Scientist: The target is a DUF1795 domain-containing protein from Actinomyces, possibly just one domain of it. The site mixes greasy side chains with charged ones across strands and helices. How does a 63-residue minibinder cover the former while satisfying the latter?

The target sequence is: MNESVHVILPRDWSVIYPSALPPGFIDPAGPSVRYLAAATPSTPGPDYAPNLIVVAEPLGSGEDAAEALSDSVRVMADAVPGMRVIEDVATGGRHRGERLRCGSYILDDEALTVVQVAWLDAVAGRVGLWMATFTCRTRDFGARVGEFNVIADSLEVTA

The starting binder is: FTPQQERAIELFLKAKEEFLEKKGNKVTRSEALEHPKKANEYFLEQAEAGKPFELEGLLDYLN

Predicted complex (target, then binder):
């Protein structure tokens, strides 16, 4: 059975249920999506809603947890064509083994910035890899990053 | 990426090396996010003003 994800969202954010997503938004061959949320864009213009995607995956047989977490930056780098990872550091956050990553890529001629918090937590009762990825337009990053951090602090996984 | 965006990435990575060398310890998530946040602000301000991106300007802004 899947673990529950609890997140405290700001007022301008809403949970997105998979049934409300366009076809093809979630890669069925990718990691298990455990939580989705998006904000209403704060400015008019090219629409890109700031969003949060939380995914989880079990560790491979015999895989070292700390090594898997460290190596998972490759999952971020390979998630979209042209991703440039600009930060990948261990952080002293509340999550086990937490790492913070930042990157940027181009989608439809718009620069987007990602903030990813990765950590170790339960996946089907065993230690697995969790990644919470926030995305927004790069031009909005300065205004949004503080709220991404607060949302990440509120995130809890319960069996 | 445009040439200007490539320049911004290059400068941020260089500035990050200098900051990490000075710190030496594990950081909080909030501390780690301040550098990319302030760098983004610098690059947006420079771009809006039509000014070039420069390492020394970025480092001054981060301090």
């Amino acid at each position: 059975m899947n673990e529950s994800v609890h997140v405290i969202l700001p007022r301008d954010w809403s949970v997105i249920y998979p049934s409300a997503l366009p076809p093809g938004f979630i890669d069925p061959a990718g990691p298990s999506v455990r939580y989705l949320a998006a904000a209403t864009p704060s400015t008019p213009g090219p629409d890109y809603a700031p969003n949060l995607i939380v995914v989880a995956e079990p560790l491979g047989s015999g895989e070292d947890a700390a090594e898997a977490l460290s190596d998972s930056v490759r999952v971020m780098a390979d998630a979209v064509p042209g991703m440039r990872v600009i930060e990948d550091v261990a952080t002293g956050g509340r999550h086990r083994g937490e790492r913070l990553r930042c990157g940027s890529y181009i989608l439809d001629d718009e620069a987007l910035t990602v903030v990813q918090v990765a950590w170790l937590d339960a996946v089907a009762g065993r230690v697995g890899l969790w990644m919470a990825t926030f995305t927004c337009r790069t031009r909005d990053f300065g205004a949004r990053v503080g709220e991404f951090n607060v949302i990440a602090d509120s995130l809890e996984v319960t069996a | 990426f445009t040439p200007q965006q490539e320049r911004a990435i290059e400068l941020f990575l260089k500035a990050k090396e200098e900051f990490l060398e000075k710190k030496g310890n594990k950081v909080t998530r909030s501390e780690a996010l301040e550098h990319p946040k302030k760098a983004n602000e610098y690059f947006l301000e420079q771009a809006e003003a039509g000014k070039p991106f420069e390492l020394e300007g970025l480092l001054d802004y981060l301090n």

Colleague: Its first helix lies against target Arg84 and Ile86, and its second against Leu100, Phe141, Val145 and Asn149. All structures and binding outcomes here are a model's predictions, not measurements. Each variant is built on the best design so far, the incumbent, and compared with it.

Scientist: Binder Pro36, in the second helix, touches target Phe141. What does Pro36 to Ile do?

Colleague: The modelled interaction gets much stronger, and this becomes the incumbent. Ile36 keeps Phe141 and adds target Glu87 and Cys102. Elsewhere, binder Lys16 reaches Glu87 and Leu20 and Val27 reach Val89, though some second-helix contacts go. Isoleucine probably fills the space better, and removing proline may steady the helix.

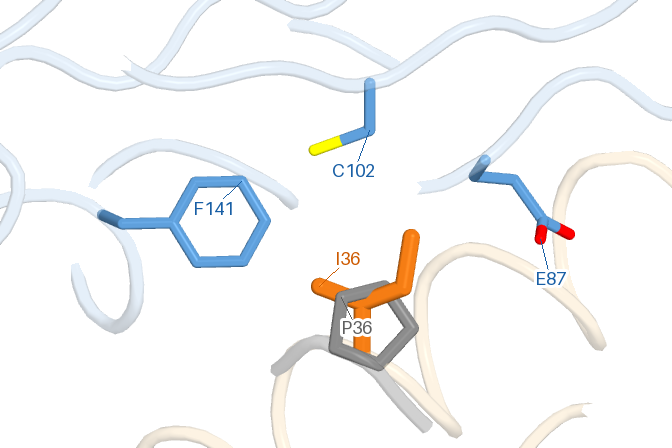
Pro36 to Ile beside Glu87, Cys102 and Phe141, with the old side chain gray, the new one orange and target residues blue. Here and below, any dashes link polar atoms that lie close in one sampled model; a bond that most other predictions lack is treated as absent in the text.

Scientist: Binder Val27, in the loop between the helices, touches target Val89 and makes a backbone hydrogen bond with Gly92. What about Val27 to Phe?

Colleague: Computed binding goes down, so valine stays. Phe27 keeps both interactions, leaving no obvious explanation in the contacts.

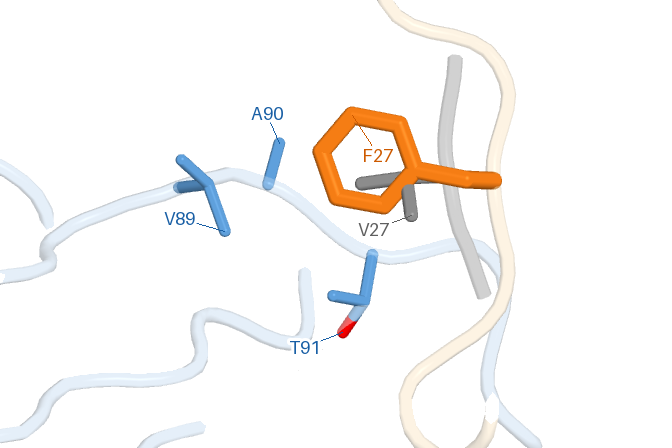
Val27 to Phe near target Val89, Ala90 and Thr91.

Scientist: In the first helix, binder Glu6 forms a salt bridge with target Arg84. And Glu6 to Phe?

Colleague: The modelled interface is about as good as before, and the incumbent stands. The ring lies against Arg84, perhaps making up for the lost charge pair.

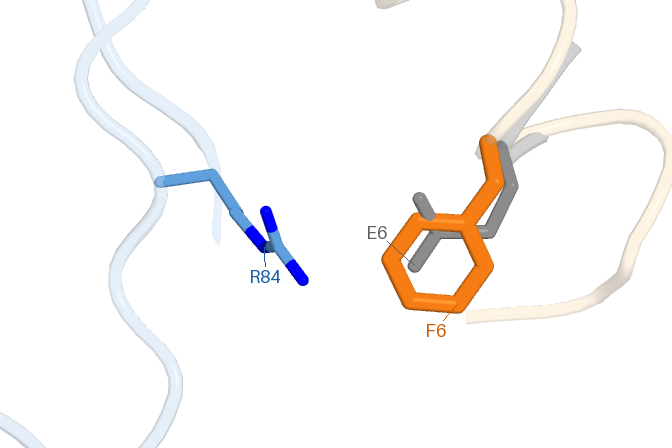
Glu6 to Phe beside target Arg84.

Scientist: Binder Leu33, in the second helix, sits against target Leu100, Val115, Val145 and Asn149. How does Leu33 to Ile fare?

Colleague: It is predicted to diminish binding and is dropped. Ile33 misses Val115, and binder Phe1 and Val27 lose contacts too, although Ile9 gains Ile86. Branching nearer the backbone may shorten its reach into this hydrophobic patch.

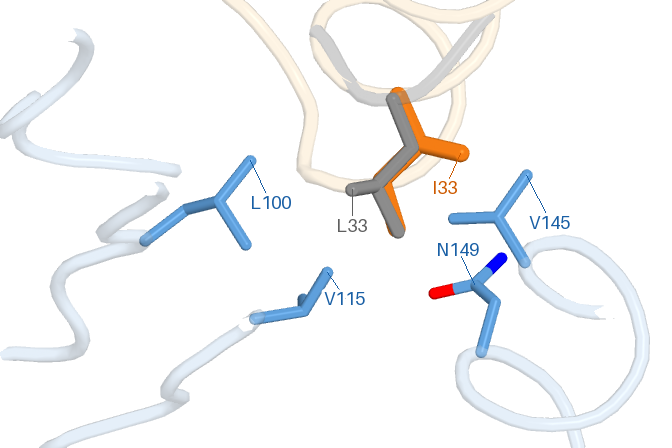
Leu33 to Ile among target Leu100, Val115, Val145 and Asn149.

Scientist: Its neighbour Ala32 only grazes target Leu100. What happens with Ala32 to Phe?

Colleague: The modelled interface deteriorates sharply, so the edit is discarded. Phe32 reaches target Glu87, Val89 and Leu100, but binder Leu20 and Val27 lose Val89, and Lys16 loses a hydrogen bond to the Ile86 backbone. The ring seems to make room by displacing its neighbours.

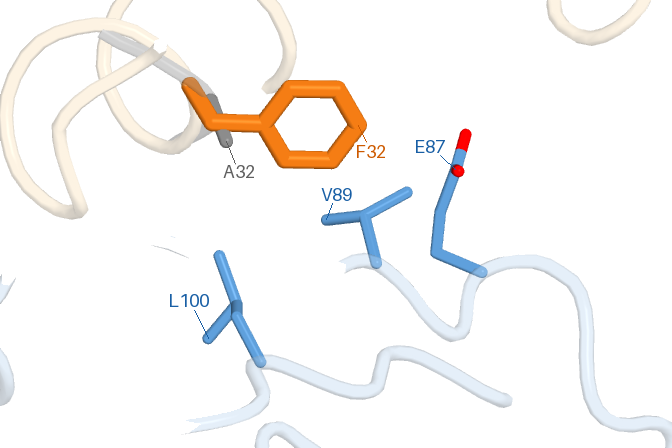
Ala32 to Phe near target Glu87, Val89 and Leu100.

Scientist: Back at binder Leu33, in its patch around target Leu100, Val115 and Val145, what about Leu33 to Tyr?

Colleague: That variant is far less likely to bind, by the model, and leucine remains. No reliable placement emerges, so I can only infer that a large ring with a hydroxyl fits this greasy space poorly.

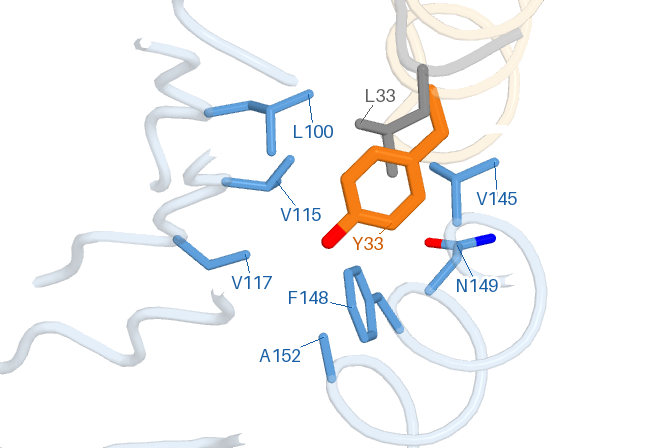
Leu33 to Tyr with target Leu100, Val115, Val117, Val145, Phe148, Asn149 and Ala152.

Scientist: Binder Thr28, in the loop, brushes target Thr91 and Gly92. What follows from Thr28 to Asn?

Colleague: The modelled interaction gets weaker, so Thr28 stays. Asn28 only skims Thr91, and binder Val27 slips off Val89. Threonine may help shape the turn into the second helix.

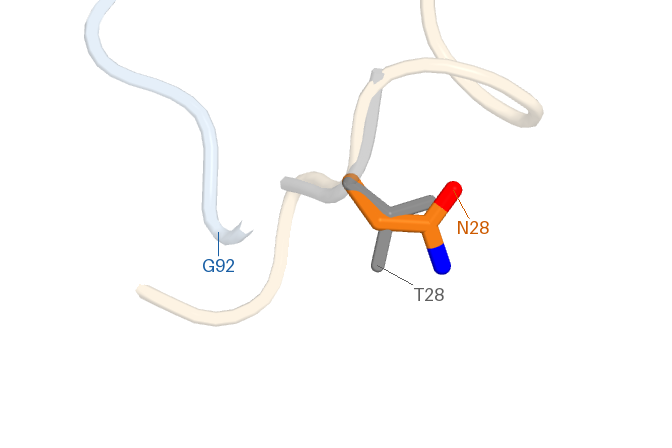
Thr28 to Asn near target Gly92.

Scientist: Binder Arg29, in the second helix, bridges to target Glu98 and Asp153, hydrogen-bonds to Asn149 and touches Thr91 and Leu100. Leu33 occupies the adjoining patch. What if Arg29 to His accompanies Leu33 to Tyr?

Colleague: Computed binding falls steeply, and neither edit is kept. The binder's position is again uncertain. Tyr33 already does comparable harm alone, so this says little about histidine.

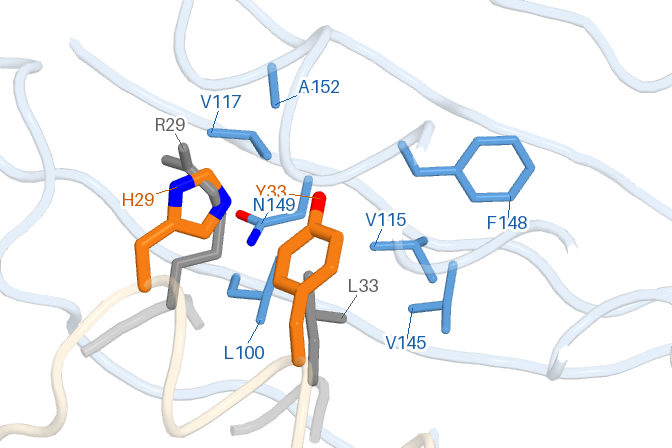
Arg29 to His and Leu33 to Tyr, with target Leu100, Val115, Val117, Val145, Phe148, Asn149 and Ala152.

Scientist: Binder Lys16, in the first helix, touches target Glu87 and hydrogen-bonds to the Ile86 backbone, while Leu33 reaches Val115. How about Lys16 to Met with Leu33 to Met?

Colleague: Together they are predicted to diminish binding greatly, and both are dropped. Met16 still touches Glu87 but cannot donate that hydrogen bond, and Met33 misses Val115. Binder Val27 and Asn40 also lose contacts. Either edit could be responsible.

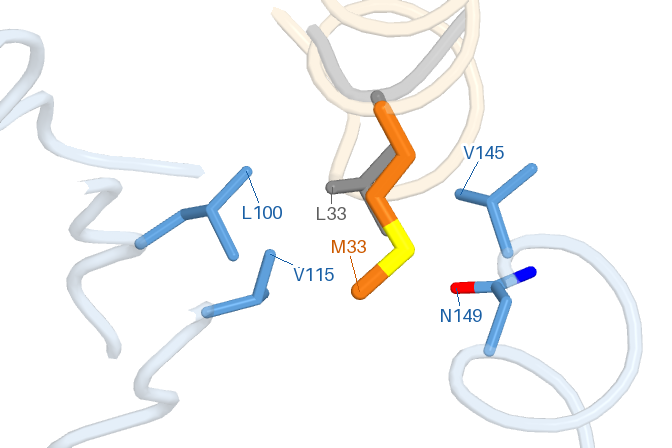
Leu33 to Met among target Leu100, Val115, Val145 and Asn149.

Scientist: Binder Ser30, in the second helix, hydrogen-bonds to target Asn149. What does Ser30 to Val change?

Colleague: Computed binding holds roughly level, and the incumbent stays. Val30 hardly meets Asn149, and binder Asn40 leaves Phe141. The serine's hydrogen bond appears dispensable.

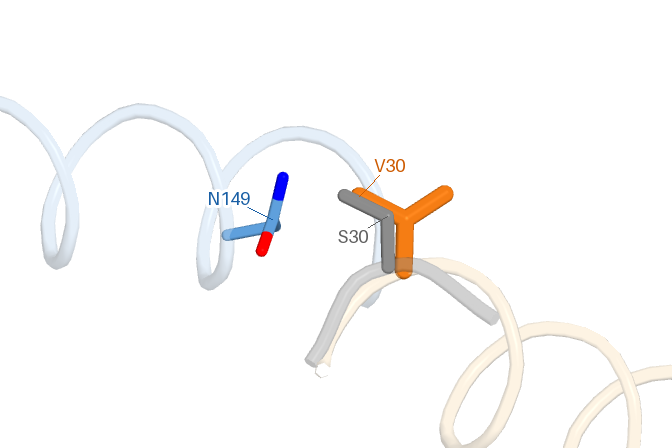
Ser30 to Val beside target Asn149.

Scientist: Binder Gln5, early in the first helix, lightly touches target Ile106 and Ala111. And Gln5 to Lys?

Colleague: The modelled interaction gets much weaker, so glutamine is retained. The binder has no dependable placement. A charge may be unwelcome beside those nonpolar residues, but such light contacts hardly explain so large a loss.

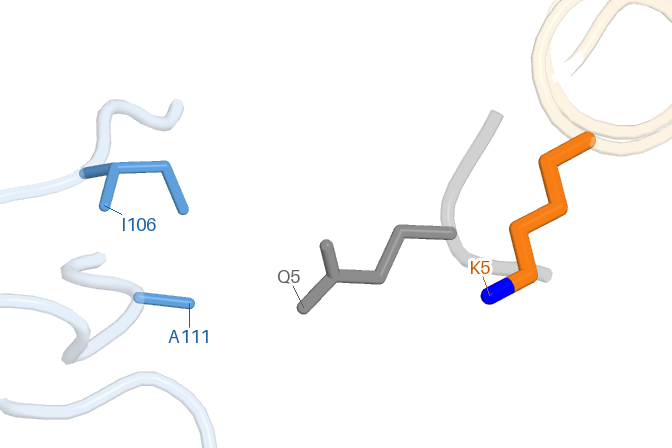
Gln5 to Lys, laid onto the earlier design's pose, near target Ile106 and Ala111.

Scientist: What about Arg29 to His alone, where the binder's arginine pairs with target Glu98 and Asp153?

Colleague: The modelled interface deteriorates badly, and Arg29 stays. His29 hydrogen-bonds to Glu98 and Asn149, but the salt bridges and the packing against Thr91 and Leu100 vanish. Shorter and mostly neutral, histidine probably cannot serve this acidic pair.

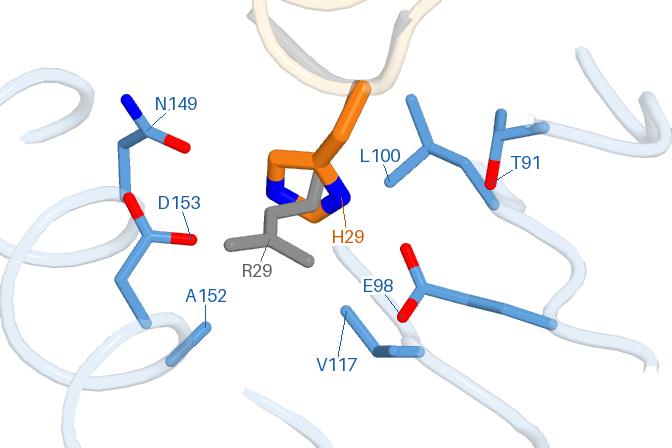
Arg29 to His with target Thr91, Glu98, Leu100, Val117, Asn149, Ala152 and Asp153.

Scientist: Binder Pro3 begins the first helix and has no lasting contact with the target. What does Pro3 to Glu do?

Colleague: The modelled interaction is essentially unchanged, and so is the incumbent. Glu3 also stays clear of the target, which probably explains the indifference.

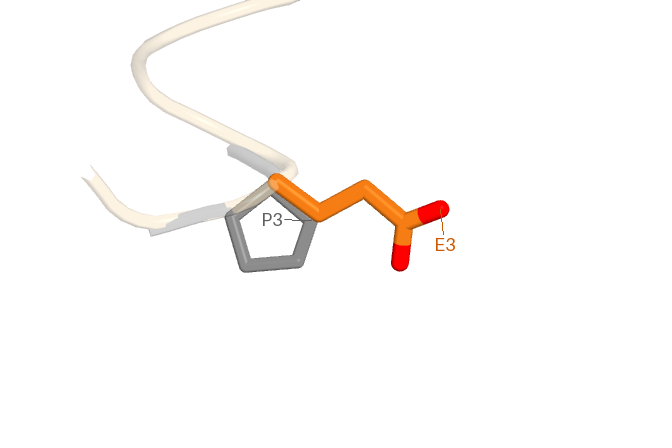
Pro3 to Glu, with no target residue close enough to draw.

Scientist: Binder Leu20, in the first helix, rests on target Val89, and Lys37, in the second, on Gly142 and Val145. What about Leu20 to Ala with Lys37 to Arg?

Colleague: The pair makes the design less likely to bind, by the model, and is set aside. Ala20 falls short of the target, and Arg37 keeps only Val145. Both give up packing, so the blame cannot be assigned.

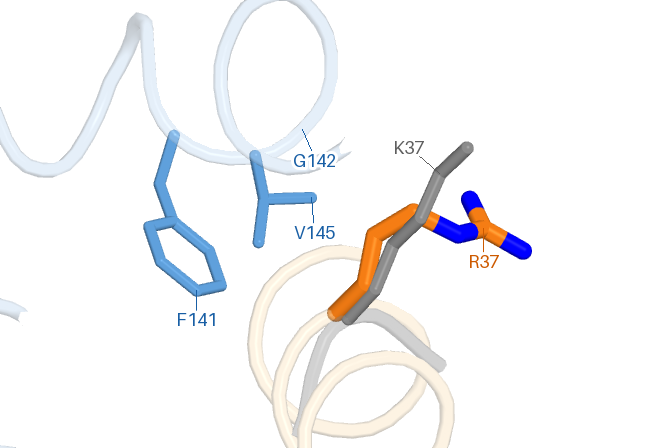
Lys37 to Arg near target Phe141, Gly142 and Val145.

Scientist: Binder Lys16 still lies along target Glu87, bonded to the Ile86 backbone. How does Lys16 to Glu come out?

Colleague: Computed binding goes down, and lysine stays. Glu16 loses the hydrogen bond and puts a negative charge close to Glu87, so repulsion is a likely cause. Binder Asn40 also loses Phe141.

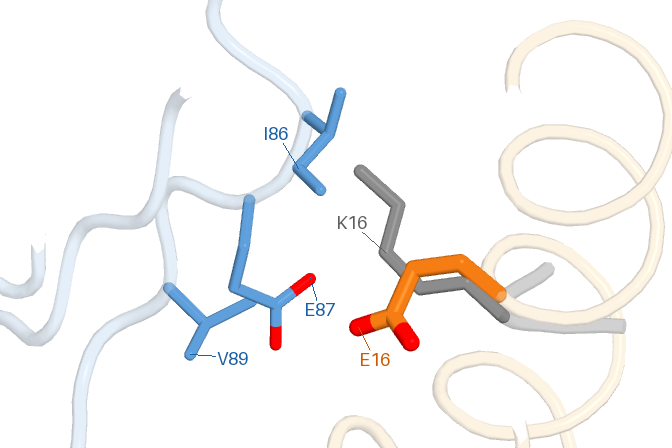
Lys16 to Glu near target Ile86, Glu87 and Val89.

Scientist: Returning to binder Ala32 and its light touch on target Leu100, what about Ala32 to Thr?

Colleague: The modelled interface improves, giving a new incumbent. Thr32 settles against Glu87 and Leu100 with no contacts lost elsewhere. The gap seems to have room for a modest side chain, though not for phenylalanine.

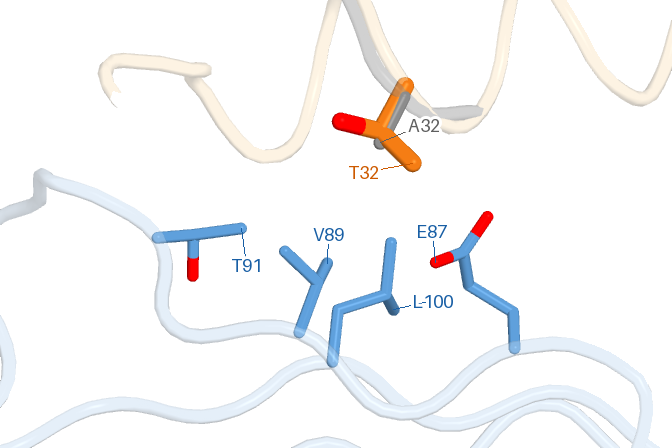
Ala32 to Thr among target Glu87, Val89, Thr91 and Leu100.

Scientist: At the binder's tip, Phe1 lies against target Arg84, Ser104, Tyr105 and Ile106. And Phe1 to Met?

Colleague: It is predicted to boost binding and is carried forward. Met1 keeps only Arg84 and Ser104, but binder Ile9 gains Ile86, and Asn40 regains a hydrogen bond to the Thr138 backbone. A flexible tip may let both helices seat better.

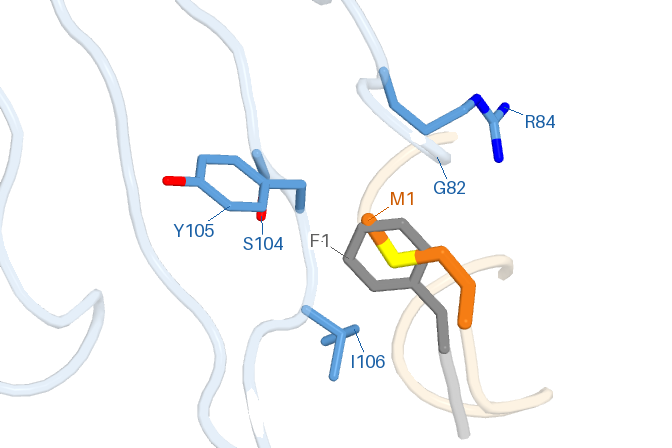
Phe1 to Met near target Gly82, Arg84, Ser104, Tyr105 and Ile106.

Scientist: Binder Lys16 now has a salt bridge with target Glu87 besides its packing and its bond to Ile86. Nearby Glu18 makes no steady contact. What about Lys16 to Arg with Glu18 to Ile?

Colleague: The modelled interaction gets stronger, and both edits join the incumbent. Arg16 keeps the Glu87 interactions and hydrogen-bonds to the backbone of Asp88 instead of Ile86. Ile18 stays off the target. That makes arginine the more obvious explanation, but neither edit appears alone, so the credit remains open.

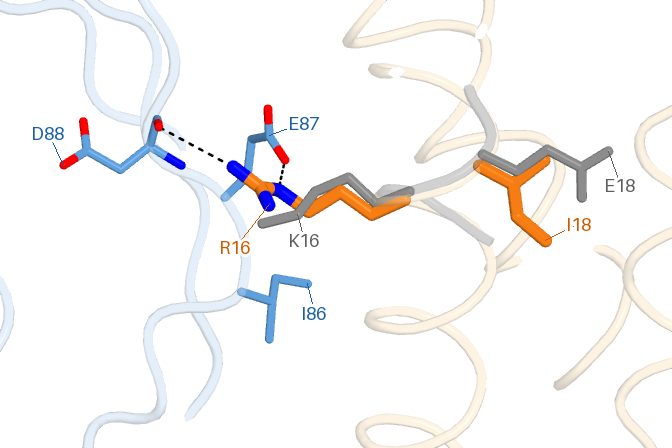
Lys16 to Arg and Glu18 to Ile, with target Ile86, Glu87 and Asp88.

Scientist: Binder Lys37 runs along target Gly142 and Val145. What is the effect of Lys37 to Phe?

Colleague: Computed binding drops a long way, so lysine is kept. Phe37 touches only Gly142, and on the other helix Arg16 loses its packing against Glu87 and its bond to Asp88. A rigid ring may shift the binder where a slender chain lies flat.

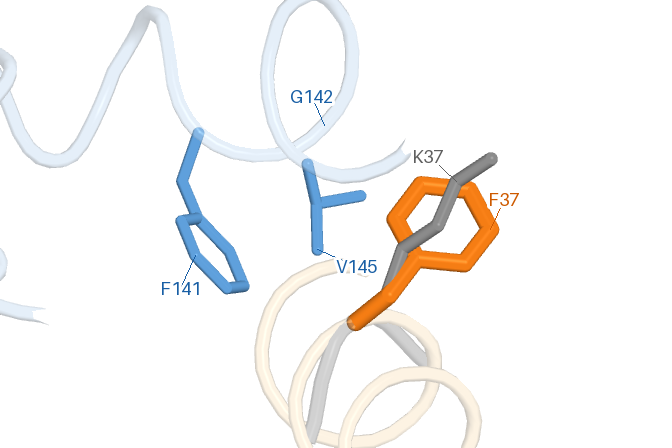
Lys37 to Phe near target Phe141, Gly142 and Val145.

Scientist: Which design comes out best overall?

Colleague: The one carrying Pro36 to Ile, Ala32 to Thr, Phe1 to Met, Lys16 to Arg and Glu18 to Ile. Its computed binding is far above the starting design's, and its interface is confidently predicted.

Its sequence is: MTPQQERAIELFLKAREIFLEKKGNKVTRSETLEHIKKANEYFLEQAEAGKPFELEGLLDYLN

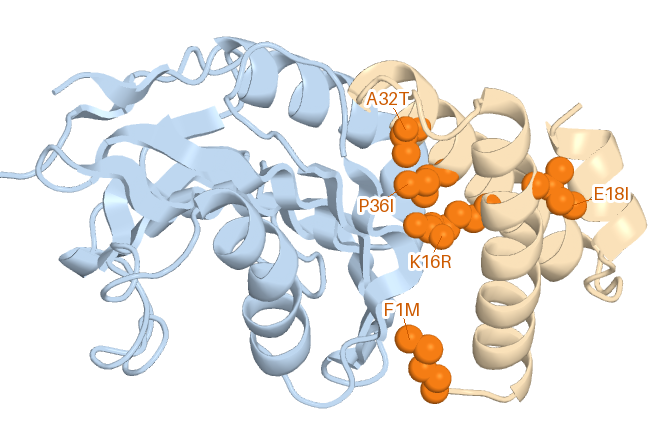
The final complex, with the target pale blue, the binder pale orange and side chains that differ from the start as orange spheres.

Scientist: So what does this target want from a binder?

Colleague: The predictions favor a closely fitted aliphatic centre: binder Leu33 against target Leu100, Val115 and Val145, Ile36 against Cys102 and Phe141, and a compact Thr32 beside Leu100. Around it they favor positive side chains facing the target's acids, with Arg29 at Glu98 and Asp153 and arginine or lysine at binder position 16 by Glu87.

At the edges, the model prefers Met1, Gln5, Val27, Thr28 and Lys37 to the alternatives tried. Binder Ile9, Phe12 and Leu13 cover target Ile86, though no variant tests them. Positions 3, 6 and 30 each tolerate the substitution made there.

The predictions argue against aromatic rings at binder positions 27, 32, 33 and 37, isoleucine at 33, histidine at 29, lysine at 5 and an acid at 16. They favor extra bulk only where it fills a gap without displacing the contacts around it.